# A helical minibinder against a Listeria Crp/Fnr regulator

Target, a Crp/Fnr family transcriptional regulator from Listeria booriae: MEDSLNRLYETTVLKNNFNNINLFKILSLNKSEKKKIKRKQKINNDNKHLYYINSGKIMTKRNDVIISIHQEGEFVGLNALLDEENTKDEFIVVEDGLVCEFESMEALFTLLSLQEGWIYLLVQEKLRCERLIQNSICIHKNGKEKIKKIFVYLAREFGTATEKGMLLPTSFNRSLIAEYSNVTLKSLKKIIELLALEEWLEINGQKIYIKYDSIQSYV

Starting binder, 69 residues: SLREKIKEIIENIIEFAKENSGNEFFKKAAEIFEEAGKEIEKSPEEDLREVLKEALREALRELPKELNS

Here is the predicted structure of the unmutated complex.
């Protein structure tokens, strides 16, 4: 006879049960006001607030380096729940949308009033750390191979399926991709042209389609 | 009071962790929060939130490393 509670807390299912969408549902029981965000807007990061992205995209930057990009269904500022570290991270809107703002201490005690609420804090912080480590490993490659790995990542995380392949969001312009990849815009444009000639990706104006074969062959 | 609220939170976490102590993480979590409960009893009011947060950070370090594997 299996204990269904024990299965819920196995490591392989923790992230599915304690995700950002469920965390948002818990935190929004008494709060539902959405605030507009506009591309290029800087959202105040005072370590006293966290934000759920209802729509749009927000990047985090430190020392002019993009460290993560977040989209609808995700939080930015979750570290404010456990740590009051002085972070120099900037929250910059990449794509117009809507967010819900939560005060960190109110959110913390709301969550902890639930018997399993503390588990959300731990799982989400661990996943945030793992994502940052994975992204750091991805950008260790050089030149063309780095750009291919980053394009596959962006296509898998943010792309939209089309007949031509995975279409990258149009908010991810060449300048943003170059900045995220830590390459010059000139180098990025040159590599994109080479990849288009190889039919690894397809370009139509500002749109970039990553071919399905290119994603599937890349591990 | 803040002390009573934090004590109740810790007691609820300990209860949950002990009910699931067949899992190694929850066994360790129960130990961590039992020690935090003792620290709450002797800590001044202004330190109580930090005692609770530190216990959460200690439990975080015991969570399995490969949630995504």
């Amino acid at each position: 006879m299996e204990d269904s509670l024990n299965r819920l807390y196995e490591t392989t299912v923790l992230k599915n049960n304690f995700n950002n969408i469920n965390l948002f549902k818990i935190l929004s029981l008494n709060k539902s006001e959405k605030k507009k965000i506009k591309r290029k807007q800087k959202i105040n990061n005072d370590n006293k607030h966290l934000y759920y992205i209802n729509s749009g995209k927000i990047m985090t930057k430190r020392n002019d380096v993009i460290i993560s990009i977040h989209q609808e269904g995700e939080f930015v500022g979750l570290n404010a729940l456990l740590d009051e570290e002085n972070t120099k991270d900037e929250f910059i809107v990449v794509e117009d949308g809507l967010v819900c703002e939560f005060e960190s201490m109110e959110a913390l005690f709301t969550l902890l009033s639930l018997q399993e609420g503390w588990i959300y804090l731990l799982v989400q912080e661990k996943l945030r750390c793992e994502r940052l480590i994975q992204n750091s490993i991805c950008i260790h490659k050089n030149g063309k191979e780095k750009i291919k790995k980053i394009f596959v990542y962006l296509a898998r995380e943010f792309g939209t399926a089309t007949e031509k392949g995975m279409l990258l969001p149009t908010s991810f312009n060449r300048s943003l991709i170059a900045e995220y990849s830590n390459v010059t815009l000139k180098s990025l444009k040159k590599i994109i042209e080479l990849l288009a000639l190889e039919e690894w990706l397809e370009i139509n104006g500002q749109k970039i389609y990553i071919k399905y074969d290119s994603i599937q062959s890349y591990v | 009071s803040l002390r009573e609220k934090i004590k109740e939170i810790i007691e609820n976490i300990i209860e949950f962790a002990k009910e699931n102590s067949g899992n190694e993480f929850f066994k360790k979590a129960a130990e961590i929060f039992e020690e935090a409960g003792k620290e709450i009893e002797k800590s001044p009011e202004e330190d109580l939130r930090e005692v609770l947060k530190e216990a959460l950070r200690e439990a975080l370090r015991e969570l399995p490393k490969e949630l995504n594997s």

The site is a largely helical, hydrophobic surface that includes target L82, F109, L112, W118 and L122, with charged E125 and K126 at its edge. All three binder helices reach it. Structures and binding outcomes alike are predictions from modeled interfaces, not measurements. Each design is made from the running best and compared with it.

## The hydrophobic face and its borders

F25W/R57E changes binder F25, which rests on target W118 and L122, and binder R57, which hydrogen bonds to the target's L82 backbone. The pair is predicted to be deleterious and is dropped. The tryptophan adds target I119, but the glutamate holds no steady contact. It cannot donate arginine's hydrogen bond, which may explain the loss.

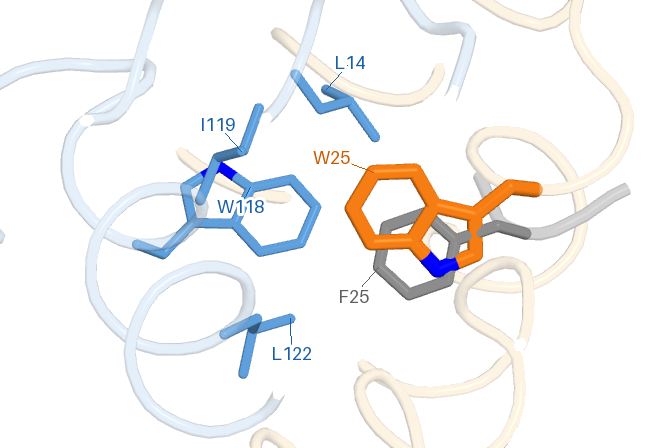
F25W, with the old side chain gray, the new one orange, and target L14, W118, I119 and L122 blue. Only one of the repeated predictions is pictured each time, with dashes for its possible hydrogen bonds; the text counts only contacts that most of the models share.

K5D/L56F replaces a lysine lying against target F109 and a leucine against target L82. This design is also predicted to be deleterious, so the start remains the running best. The aspartate leaves F109, and the phenylalanine spreads onto target L112, W118, L121 and L122 while binder F33 and L52 lose contacts. The ring may displace its neighbors, or aspartate may be too short and polar for F109.

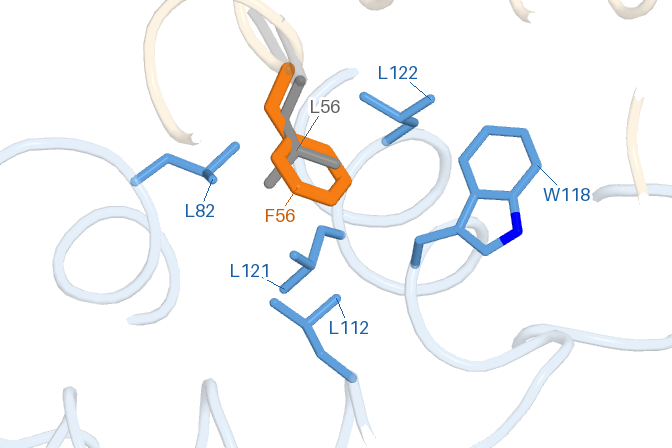
L56F among target L82, L112, W118, L121 and L122.

K5Q/K53L alters the same lysine on target F109 and another that grazes target L81, L82, E84, M105 and L108. It is predicted to be beneficial and becomes the running best. The glutamine keeps F109, and the leucine lightly touches L81, L82 and L108. With no added packing, the gain may come from removing charge beside nonpolar surface.

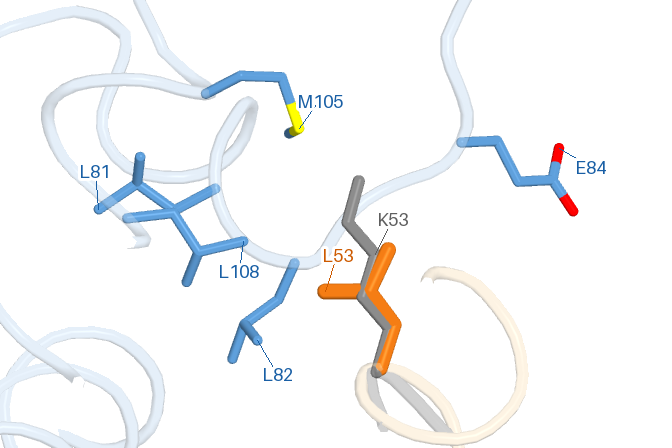
K53L near target L81, L82, E84, M105 and L108.

Q5L/E24Q changes the glutamine on target F109 and a glutamate with no steady partner. The effect is predicted to be neutral, and neither mutation is kept. The leucine still meets F109 and binder Q24 stays free, suggesting that extra hydrophobicity at position 5 offers little.

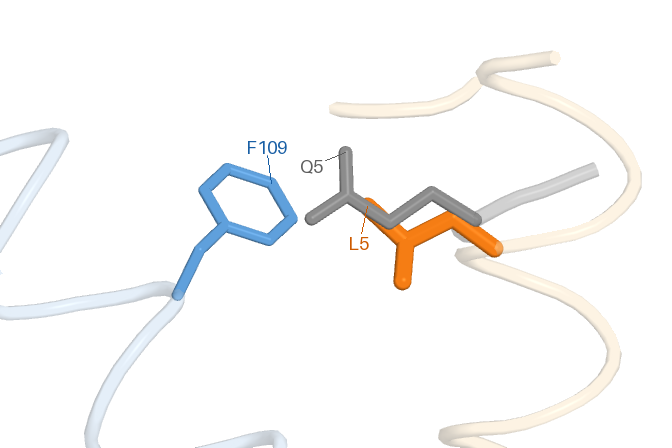
Q5L beside target F109.

## Around target W118 and the Q115 loop

I13T/F33Y puts hydroxyl groups on two binder positions that contact target W118. The design is predicted to be strongly deleterious and is discarded. No reliable binding pose emerges, so its contacts are unknown. Burying polar groups here could disturb either the interface or the binder's own core.

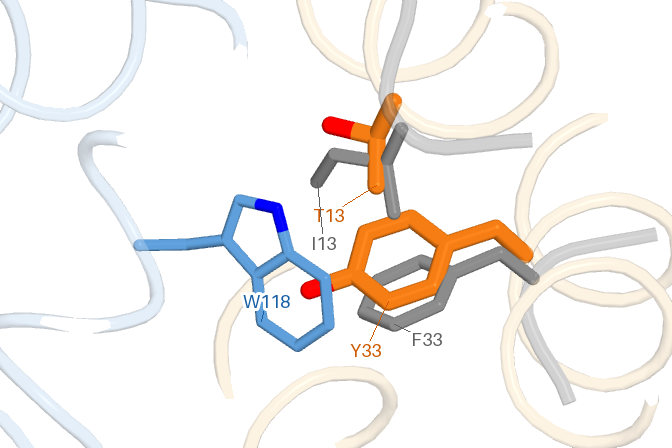
I13T and F33Y beside target W118.

In L52N/A59L, the original helix 3 residues only brush target L112 and L122, respectively. This pair is likewise predicted to be strongly deleterious and is left behind. The binder cannot be placed with confidence. Asparagine suits helices and nonpolar surroundings poorly, making it a plausible cause, though its effect is not isolated.

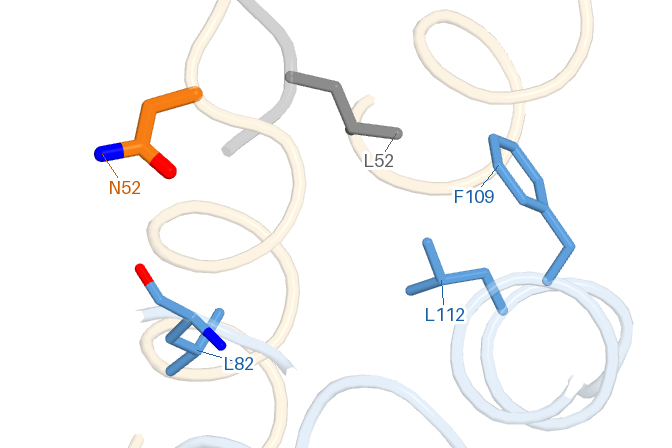
L52N laid onto the earlier design's pose, with target L82, F109 and L112.

E15L/E19T replaces two helix 1 glutamates that skim target Q115. The change is predicted to be neutral, and the running best stands. Neither new residue makes a lasting contact, so these positions probably face mostly solvent.

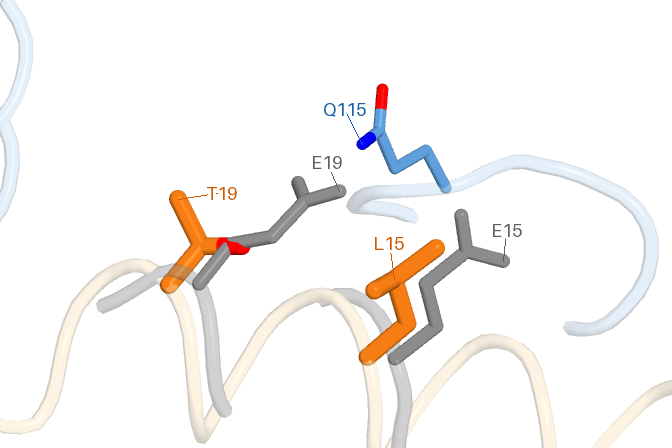
E15L and E19T near target Q115.

G22I/E24F alters a loop glycine just touching target L5 and the unpartnered binder E24. It is predicted to be deleterious and is not retained. The isoleucine only grazes target N6, the phenylalanine finds no partner, and helix 3 loses some packing. The loop may need glycine's flexibility, and exposed hydrophobic groups would offer little in return.

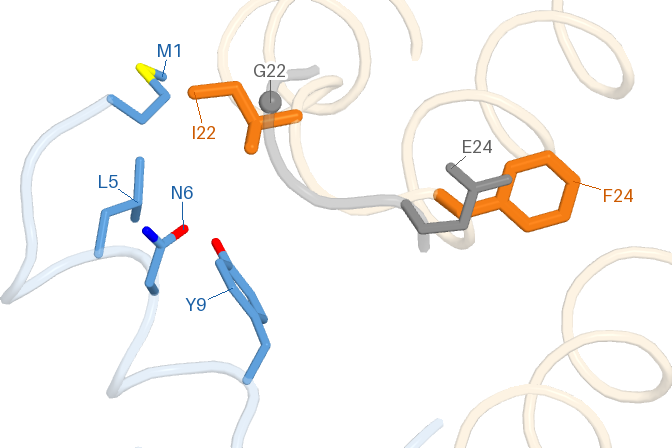
G22I and E24F with target M1, L5, N6 and Y9.

N12L/F33Y changes an asparagine at the fringe of target Q115 and, again, the phenylalanine on target W118. The result is predicted to be strongly deleterious and is set aside, with no dependable pose. Both designs containing F33Y fare this way, which casts suspicion on the added hydroxyl, although it is never tested alone.

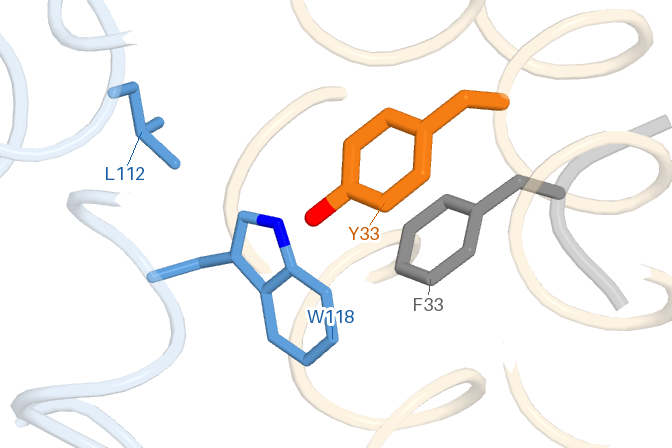
F33Y near target L112 and W118.

## Helix 3 and its neighbors

R49Q/P64R changes opposite ends of helix 3, where the arginine contacts target M105 and the proline brushes target K126. Predicted to be beneficial, this design becomes the running best. The pose shifts, and binder Q49 meets target M105 and F109. Binder R64 forms a salt bridge with target E125, despite the like charge of target R128 nearby. That bridge, the removal of a helical proline and the new packing at position 49 could all contribute.

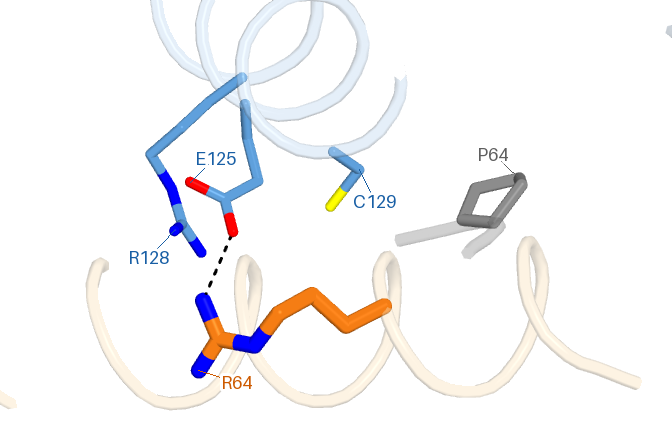
P64R with target E125, R128 and C129, the old binder laid onto the new pose.

A29M/R64L enlarges an alanine against target W118 and replaces the arginine paired with target E125. The combination is predicted to be strongly deleterious and is dropped. No trustworthy pose is available, but leucine cannot form the salt bridge, and methionine may crowd W118.

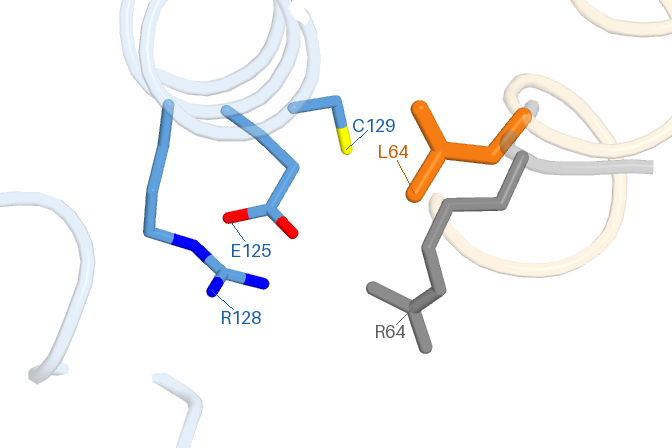
R64L beside target E125, R128 and C129.

I13V/L53F trims the isoleucine on target W118 and enlarges the leucine loosely touching target L81, L82, M105 and L108. It too is predicted to be strongly deleterious, leaving the running best in place. The valine retains W118 and the phenylalanine settles against M105 and L108, so the contacts do not explain the loss.

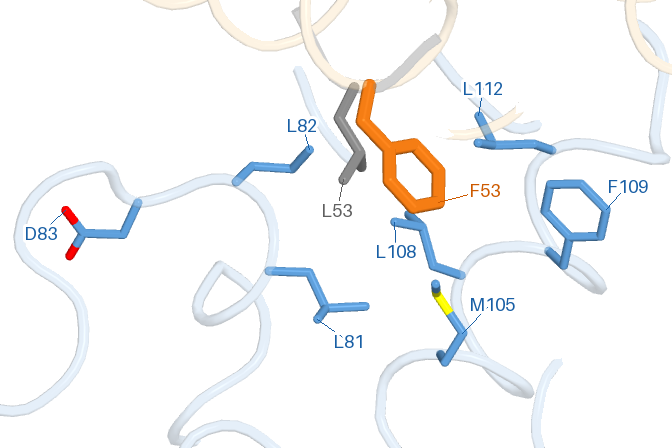
L53F among target L81, L82, M105, L108 and neighboring residues.

N12Q/Q49E lengthens the asparagine now resting on target Q115 and puts a negative charge at the position contacting target M105 and F109. The pair is predicted to be beneficial and is carried forward. Binder Q12 lightly touches target L112 through Q115, and binder E49 keeps its partners. Elsewhere, binder F16 and N20 gain target L8, and binder N23 hydrogen bonds to the target's S4 backbone. The benefit may therefore come indirectly, through better seating.

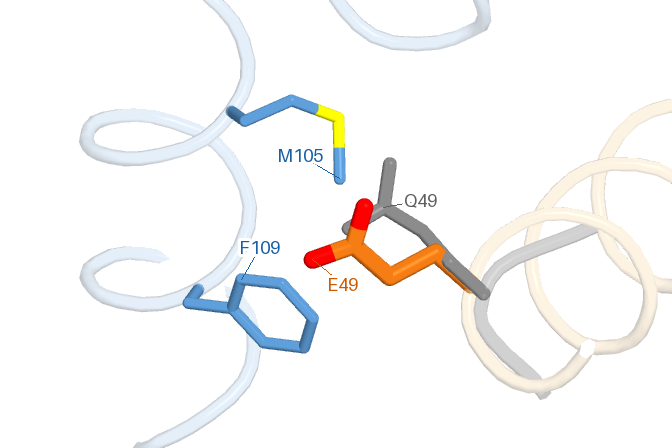
Q49E beside target M105 and F109.

E8S/A59M changes two binder residues without steady target contacts. This design is predicted to be neutral and is not adopted. The serine remains free, while the methionine reaches target W118 and L122 and binder F26 loses target I119, perhaps an even trade. Tolerance of bulk at position 59 also points tentatively to L52N in the earlier L52N/A59L loss.

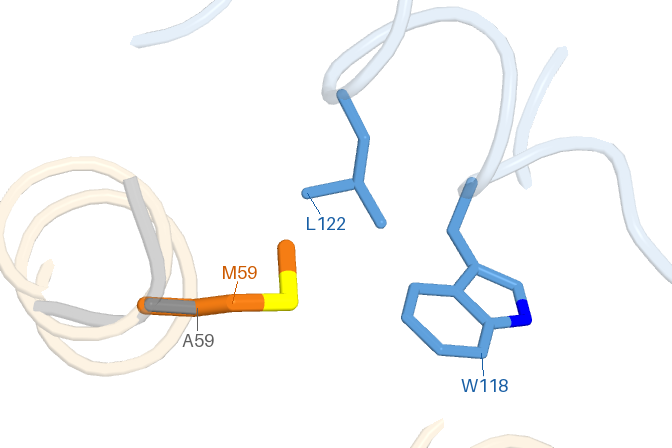
A59M near target W118 and L122.

## The F109 patch and the target's N-terminus

I9M/K18R replaces an isoleucine against target F109 and L112 and a lysine with no stable partner. The outcome is predicted to be strongly deleterious, and the running best stays. The methionine keeps the same partners and the arginine finds none, but the recently gained contacts with target L8 and S4 disappear. Branched isoleucine may help set the position of helix 1.

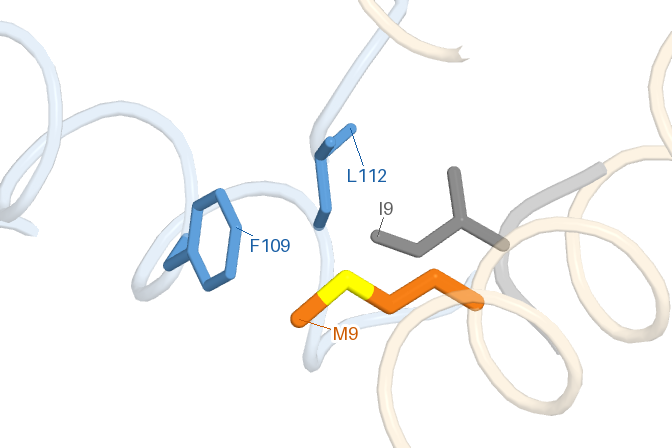
I9M beside target F109 and L112.

L56A/E66F shrinks the leucine nestled against target L82, L108 and L121. It also replaces a glutamate that touches target D3, hydrogen bonds to target S4 and forms a salt bridge with target R7. The design is predicted to be strongly deleterious and is discarded. It yields no reliable pose, plausibly because it gives up both hydrophobic packing and a polar anchor.

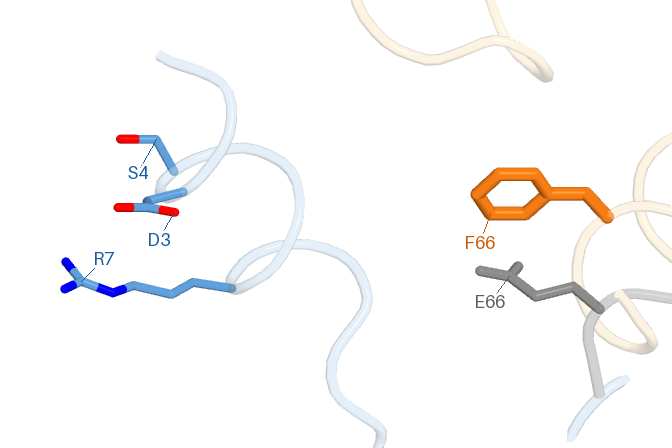
E66F near target D3, S4 and R7.

## The whole interface

The overall best carries K5Q/N12Q/R49E/K53L/P64R and is predicted to be far better than the start, with a confidently modeled interface.

Its sequence is: SLREQIKEIIEQIIEFAKENSGNEFFKKAAEIFEEAGKEIEKSPEEDLEEVLLEALREALRELRKELNS

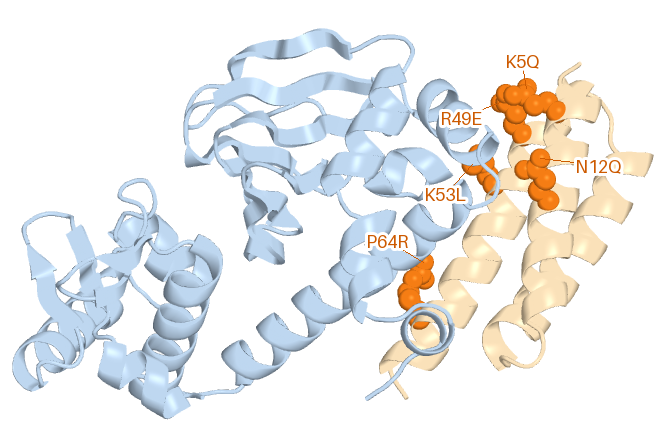
The final complex, with the target pale blue, the binder pale orange and side chains that differ from the start as orange spheres.

The predictions favor a closely fitted hydrophobic center. Binder I6 and I9 cover target F109, while binder I13, F16 and F26 surround target W118. Binder leucines 52, 53, 56, 60 and 63 line the surface formed by target F109, L82, L121 and L122. Designs that reshape positions 9, 13, 53 or 56 away from these aliphatic residues fare worse, although paired mutations leave individual blame uncertain.

At the rim, the predictions favor polar partners: binder R57 for the target's L82 and D83 backbone, binder R64 for target E125, binder E66 for target S4 and R7, and binder N23 for target S4. Binder position 5 accepts glutamine or leucine, and the better designs carry glutamine or glutamate at 49. Positions 8, 15, 19 and 59 appear tolerant.

The predictions argue against polar groups at binder 13, 33 and 52, bulk at 22 and 29, and removal of the charged anchors. Larger side chains that reach more of this target do not reliably improve predicted binding.